A minibinder against a bacterial clan AA aspartic protease

The binder covered a surface of a bacterial clan AA aspartic protease built mostly from beta strands and bordered by loops and a little helix. That surface offered an exposed strand edge, with aromatic and aliphatic side chains lying among long polar ones.

The target sequence: MMTGVVNAALEASLRLSVEDTHGQVHEVEVILDTGFNGFLPLSSTVIGTLGLPWLYRQQGQLADGNLRVLDVFAASILWDGQRRTVEVEALDAQPLIGMALMRGYELRVHVQPGGVVTIAAVP

The starting binder, 92 residues long: MELYFKNAVVLFRENGKFKAKPYKDGEEISLEDVPDGGIIFDSDGEIYRPRGFDEELIKFVAKNVDELKEIASKKYSQKEKLEKIKKLIKAQ

The predicted pose of the binder on its target:
């Protein structure tokens, strides 16, 4: 079970452990986004700082409706006490986590500032 | 949706094993015909994942990215890319 908090802007936030290229763990504050179906969008700056390896490209549709070719990287993260390898989409935005990462988990949010966020495996 | 890849090779995982197969030169490829999480190497030196996701393939690609980029080079034919990818799979 993982826990987070709703911030003053009413965003469901969580601290996620992400490994750098040397295996050192960095805490990244992420916002839960049920409207995003990918894994873990991170900025190019964060990707570069962590030394994440490039994988391949994929096409994505941006908010303006335009198709873009996105660079995709790999990250090892700690998720519910287990190490997972996931895709990182290179996007210049605040760090998010999407539905693909949360697959198989129940998300509970008390939507108020300081409210509890809970992510628990579905039995 | 139809995809067009020129002299493509696909790297994929089936029944727990990594595999590679060629796509016919100039063939339009239906998106549904691309293996889930499959990685496409085309003649323009590009590497794409057009659909799906496979964590074990991602680990393999991340571990071998420099060699896979070299294999993807425009200087190699479809047959050469296929042979080199298969050799890399066996070396694991």
């Amino acid at each position: 079970m993982m826990t987070g908090v709703v911030n003053a802007a009413l965003e469901a936030s969580l601290r996620l452990s992400v490994e750098d290229t040397h295996g050192q763990v960095h805490e990244v504050e992420v916002i839960l986004d049920t409207g995003f179906n990918g894994f873990l969008p991170l900025s190019s700056t964060v990707i570069g700082t962590l030394g994440l390896p490039w994988l391949y490209r994929q096409q994505g549709q941006l908010a303006d409706g335009n198709l873009r070719v996105l660079d995709v990287f790999a990250a090892s993260i700690l998720w519910d006490g287990q190490r997972r390898t996931v895709e990182v989409e290179a996007l210049d935005a605040q760090p998010l986590i999407g539905m693909a990462l949360m697959r198989g988990y129940e998300l509970r949010v008390h939507v108020q500032p300081g409210g509890v966020v809970t992510i628990a495996a579905v039995p | 949706m139809e995809l067009y890849f020129k002299n493509a090779v696909v790297l994929f995982r089936e029944n727990g094993k990594f595999k590679a197969k060629p796509y016919k030169d100039g063939e339009e490829i239906s998106l549904e015909d691309v293996p889930d999480g499959g990685i496409i190497f085309d003649s323009d030196g590009e590497i794409y994942r057009p659909r799906g996701f496979d964590e074990e393939l991602i680990k393999f690609v991340a571990k071998n990215v420099d060699e896979l980029k070299e294999i993807a080079s425009k200087k190699y034919s479809q047959k050469e890319k296929l042979e080199k990818i298969k050799k890399l799979i066996k070396a694991q």

All structures and binding outcomes here were computed rather than measured, so each is a prediction.

At the start, I47 and R49 in the binder's fourth strand made backbone hydrogen bonds with target R57, while its first helix lay across target W54, L55, Y56, T85 and E87. Each trial altered the template, meaning the best design so far.

In trial 1, Y48F was predicted to be a stronger binder than the starting design. The tyrosine, in the fourth strand, had rested against target R57 alone, whereas phenylalanine also reached Q58, Q59 and V69. Removing the hydroxyl probably let the ring settle against the valine and the methylene groups of the polar side chains. This variant became the template.

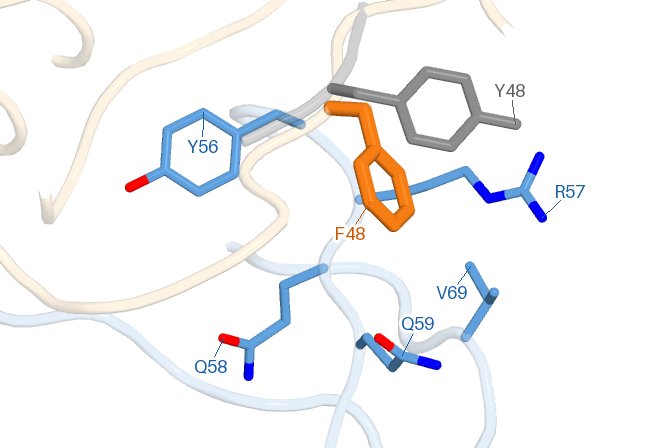
Y48F beside target R57, Q58, Q59 and V69, with the old side chain gray, the new one orange and target residues blue. Dashes in these pictures mark polar contacts in a single prediction; the text follows the consensus of the predictions, so the two can differ.

Were the binder to take on A62R, as in trial 2, the predicted result would be a large loss of binding. This helix alanine had only grazed target L55, A74 and T85. Arginine reached P53 and A74 and hydrogen bonded to S76, but binder contacts with target F39 and A100 disappeared, suggesting that its bulk displaced the helix.

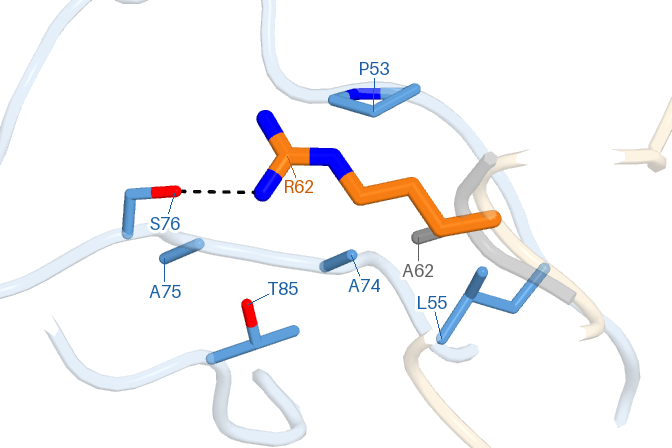
A62R with target P53, L55, A74, S76 and T85.

Trial 3 suggested that I58Y may leave predicted binding about level with the template's. In the helix, isoleucine had touched target F39 and E87. Tyrosine spread over L55, A74 and T85 through E87 and hydrogen bonded to the backbone of A75 and V86. Losses elsewhere, including the salt bridge from binder E55 to target R84, may have offset those gains, and the substitution was not kept.

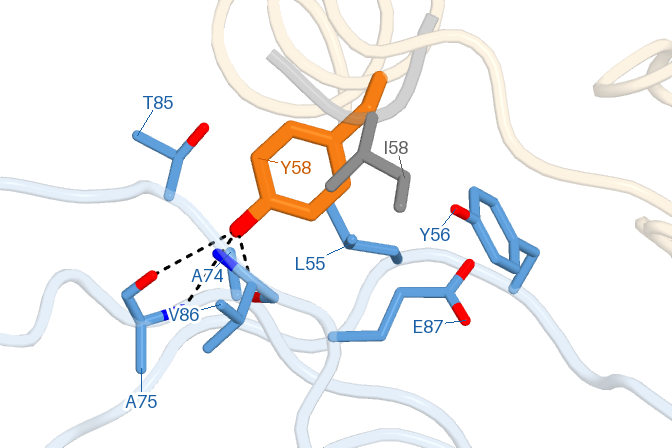
I58Y with target L55, A74, A75, T85, V86 and E87.

As a variant of the template, F48I in trial 4 was a weaker binder in the model. Isoleucine only skimmed target Y56 and R57, giving up the ring's contacts with Q58, Q59 and V69. Hydrophobicity alone apparently could not replace a flat, longer side chain.

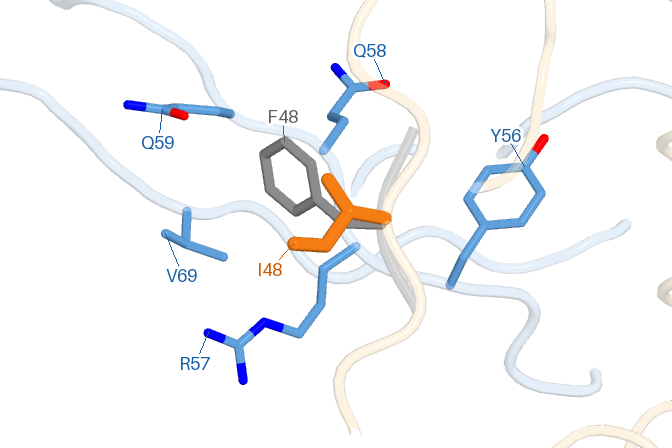
F48I with target R57, Q58, Q59 and V69.

With F48R in trial 5, the computed result was a loss of binding. Arginine had the length but also left the ring's site largely empty, and the backbone bond from binder R49 to target R57 was lost. A flexible positive side chain may be a poor neighbor for that target arginine.

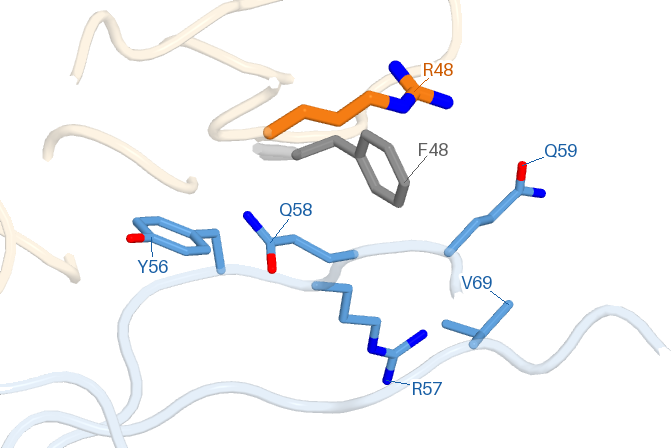
F48R with target R57, Q58, Q59 and V69.

In trial 6, P50K/I58M rendered the binder more potent than the template in the prediction. Position 50, in the fourth strand, hardly met the target as either residue. Methionine at 58 exchanged target F39 and E87 for L55, T85 and V86, a plausible seat for a flexible nonpolar chain. The binder's N terminus also engaged, with M1 forming a backbone hydrogen bond to target Q59 and L3 lying against Q59 and V69. Neither substitution was tested alone, so the credit belongs to the pair, and both joined Y48F in the template.

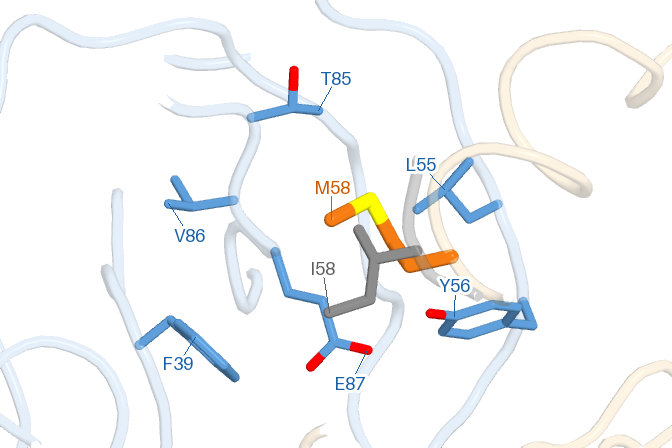
I58M with target F39, L55, T85, V86 and E87.

The L3V/L31V variant of trial 7 was predicted to be about as effective as the template. Shortening these loop residues loosened position 3 from target Q59 and V69 and removed the faint touch of position 31 on Q59. Those side-chain contacts seemed to contribute little, and the template kept its leucines.

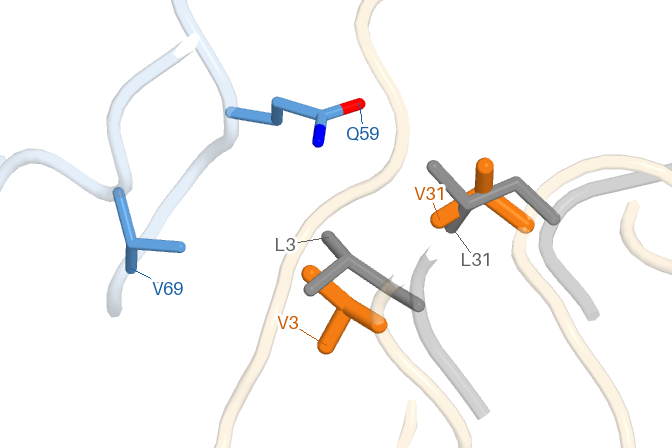
L3V/L31V with target Q59 and V69.

Were the binder to adopt R49S, as in trial 8, essentially no change in binding would be expected. Arginine had hydrogen bonded to target Y56 and formed a salt bridge with E87. Serine gave up both but kept the backbone pairing with R57 and bonded to Q58, while binder R51 found a salt bridge with target E89. These replacements may have compensated, and R49 stayed.

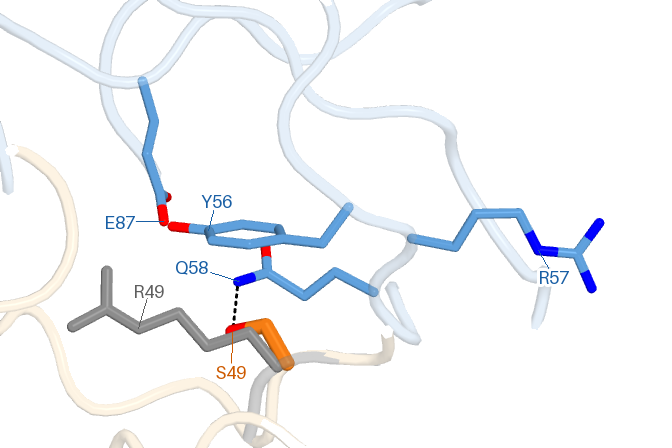
R49S with target Y56, R57, Q58 and E87.

V61I, in trial 9, left the modelled binder about as potent as the template. Both side chains sat in the helix against target L55 and Y56, so the extra carbon found no new partner. Valine was retained.

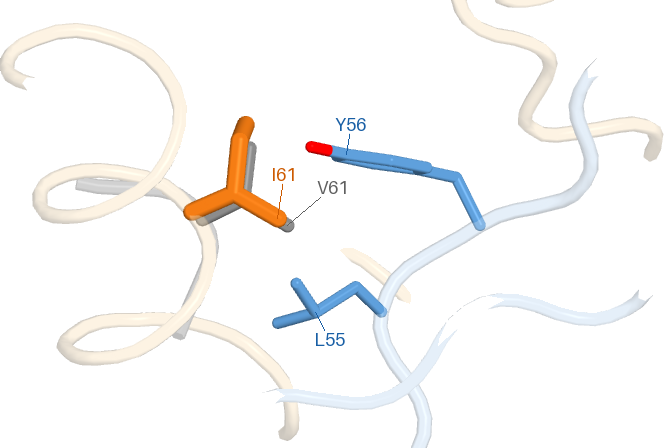
V61I with target L55 and Y56.

As a variant of the template, I47Y/V65L in trial 10 was predicted to be a far weaker binder. Tyrosine still touched target W54 and Y56 but lost the backbone bond to R57. Leucine in the helix added L55 to its W54 contact, while binder I39 and V61 came away from target Y56 and L55, respectively. Enlarging both residues may have crowded this patch, though their effects cannot be separated.

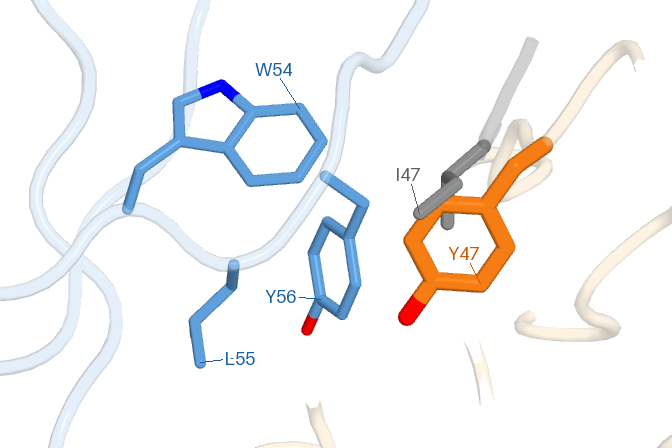
I47Y with target W54, L55 and Y56.

With I47A/F53Y in trial 11, the computed result was a large loss of binding. Alanine kept the isoleucine's partners and backbone bond, while the loop ring at 53 moved from target A100 to F39 and R103. The contacts do not readily explain so large a drop, although alanine would bury less of target W54 and Y56.

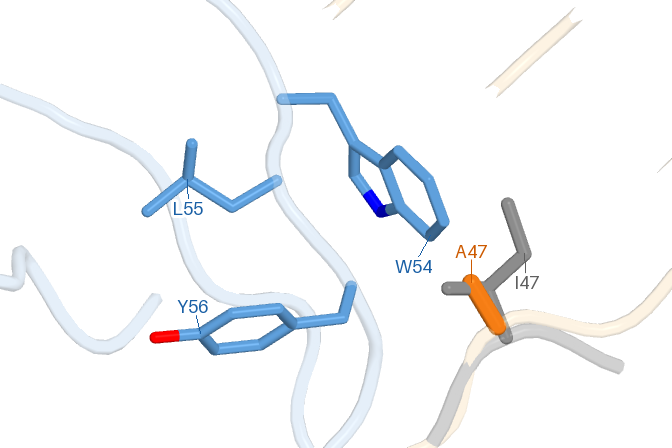
I47A with target W54, L55 and Y56.

Trial 12 predicted that R51L/F53L may make the binder less potent than the template. In the loop after the fourth strand, R51 had hydrogen bonded to the side chain of target N37 and the backbones of N37 and Q59. Leucine, whose side chain cannot make such bonds, leaned on Q58 and Q59 instead. Position 53 traded target A100 for R103, and the binder's N terminus released Q59, so either substitution could have contributed.

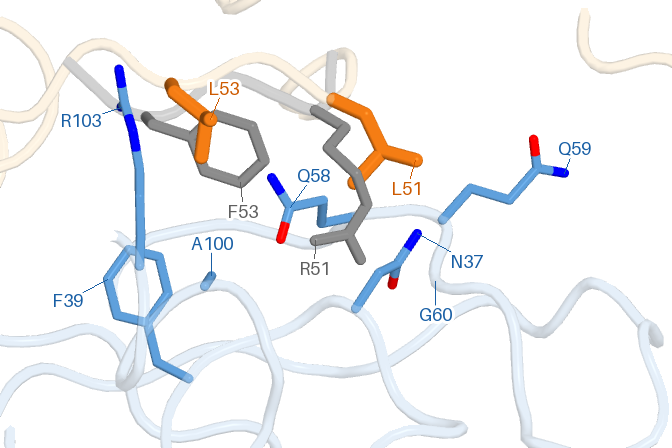
R51L/F53L with target N37, Q58, Q59, A100 and R103.

In trial 13, R51D was a weaker binder than the template by prediction. Aspartate merely brushed target Q58 and Q59, and the arginine's hydrogen bonds vanished. This single substitution suggested that the site favors a long hydrogen bond donor able to reach target N37.

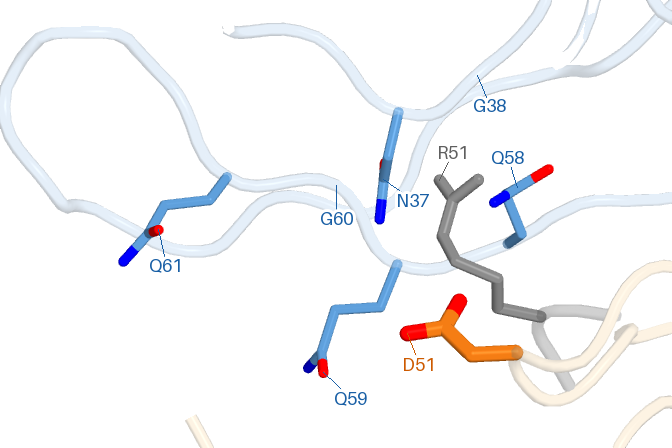
R51D with target N37, Q58 and Q59.

Were the binder to take on L31P/F48A, as in trial 14, a large loss of binding would be expected. Alanine vacated the ring's site along target R57, Q58, Q59 and V69, and binder R51 lost its bond to the target N37 side chain. Proline made no lasting target contact, but L31 had scarcely made any, so any harm there may have come through the shape of the binder's loop.

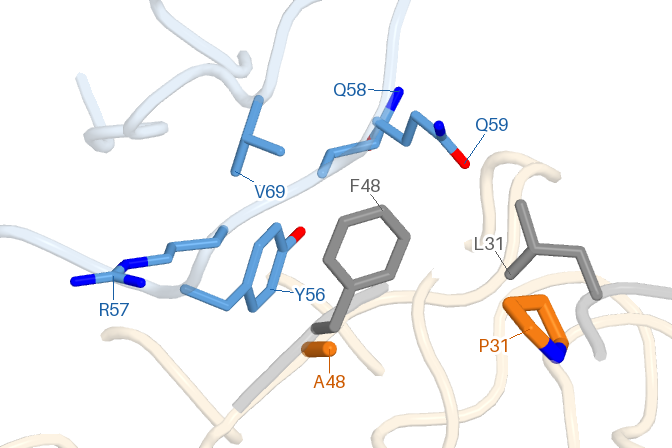
L31P/F48A with target R57, Q58, Q59 and V69.

E55D, in trial 15, left predicted potency about equal to the template's. The shorter acid in the helix lost the salt bridge to target R84 and only grazed that residue and F39. The ion pair therefore seemed dispensable, though the template kept E55.

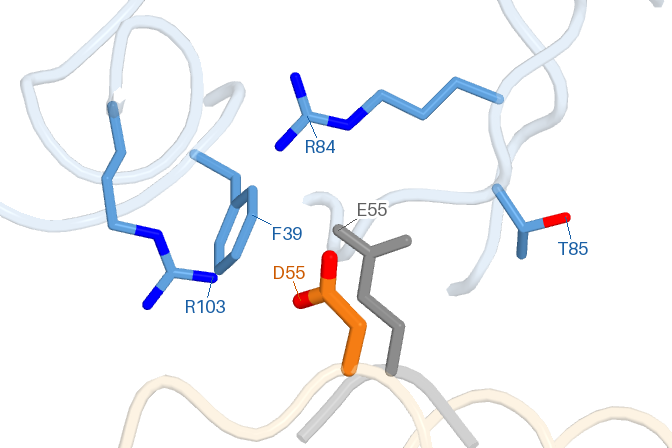
E55D with target F39 and R84.

The I47V/R51A variant of trial 16 was modelled as a weaker binder than the template. Valine preserved the contacts with target W54, Y56 and R57, whereas alanine lost the hydrogen bonds to N37 and Q59. That fits the R51D result, although a cost from the smaller valine cannot be excluded.

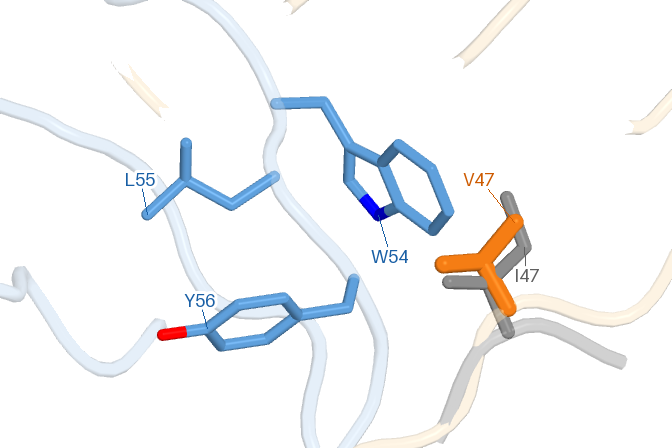
I47V with target W54, L55 and Y56.

With R49W in trial 17, the predicted result was a large loss of binding. Arginine had engaged target Y56, R57 and E87, but the tryptophan variant could not be placed reliably, so its contacts are unknown. Since serine was tolerated, the bulky ring is a likelier cause than the missing charge.

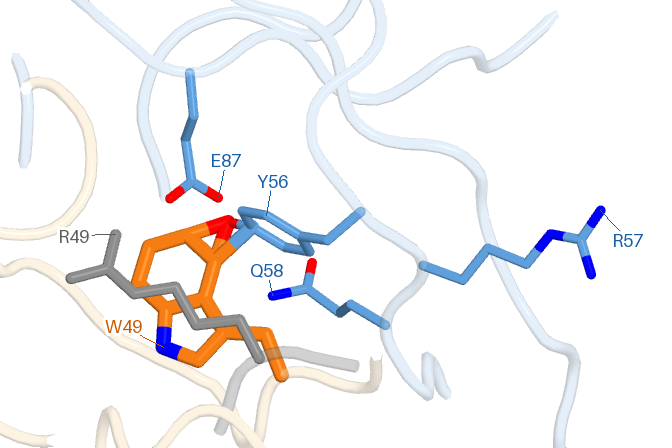
R49W with target Y56, R57, Q58 and E87.

In trial 18, F48A/K59Y rendered the modelled binder less potent than the template. Alanine again withdrew from target Q58, Q59 and V69, while tyrosine in the helix simply touched T85 as lysine had. The missing ring at 48 is the more plausible cause, though this trial did not isolate it.

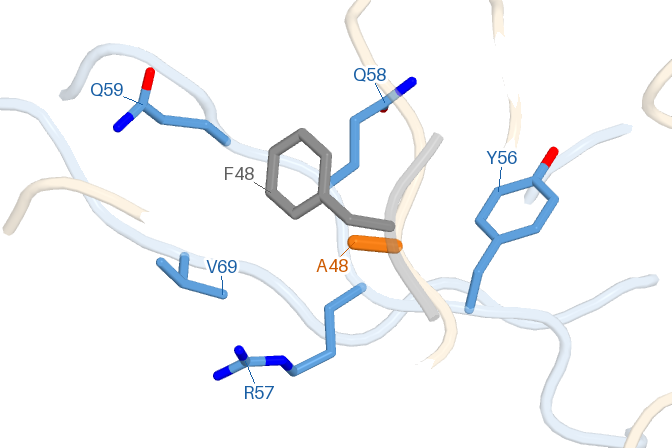
F48A with target R57, Q58, Q59 and V69.

The best design was the template from trial 6, carrying Y48F/P50K/I58M. It was predicted to bind far better than the starting design, and its interface was modelled with confidence.

Its sequence: MELYFKNAVVLFRENGKFKAKPYKDGEEISLEDVPDGGIIFDSDGEIFRKRGFDEELMKFVAKNVDELKEIASKKYSQKEKLEKIKKLIKAQ

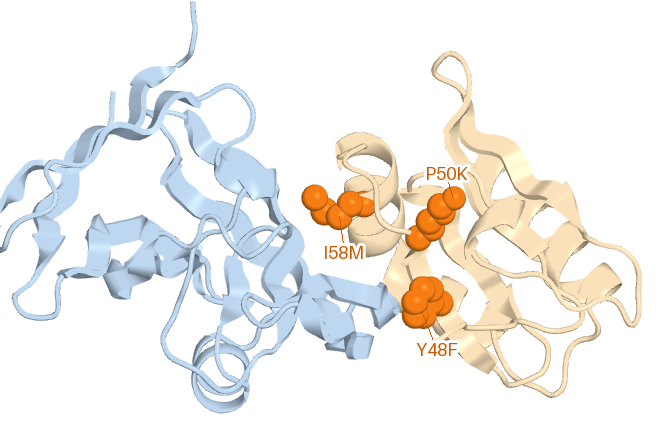
The final complex, with the target pale blue, the binder pale orange and the Y48F/P50K/I58M side chains as orange spheres.

For this target, the predictions favored a binder strand that pairs with target R57 through the backbone of positions 47 and 49. On that strand they favored phenylalanine at 48, which outperformed tyrosine, isoleucine and arginine, and isoleucine at 47 over target W54 and Y56, although 47 was only ever changed alongside another position. In the following loop they favored arginine at 51, bonding to target N37 and Q59. Along the helix they favored moderately sized nonpolar residues at 61 and 65, a small one at 62, and methionine at 58 in combination with the strand's lysine at 50.

Serine at 49, aspartate at 55, tyrosine at 58, isoleucine at 61 and valines at 3 and 31 were tolerated without predicted gain. The predictions argued against removing the ring at 48 or the arginine at 51, adding bulk at 62, placing tryptophan at 49, and enlarging 47 and 65 together.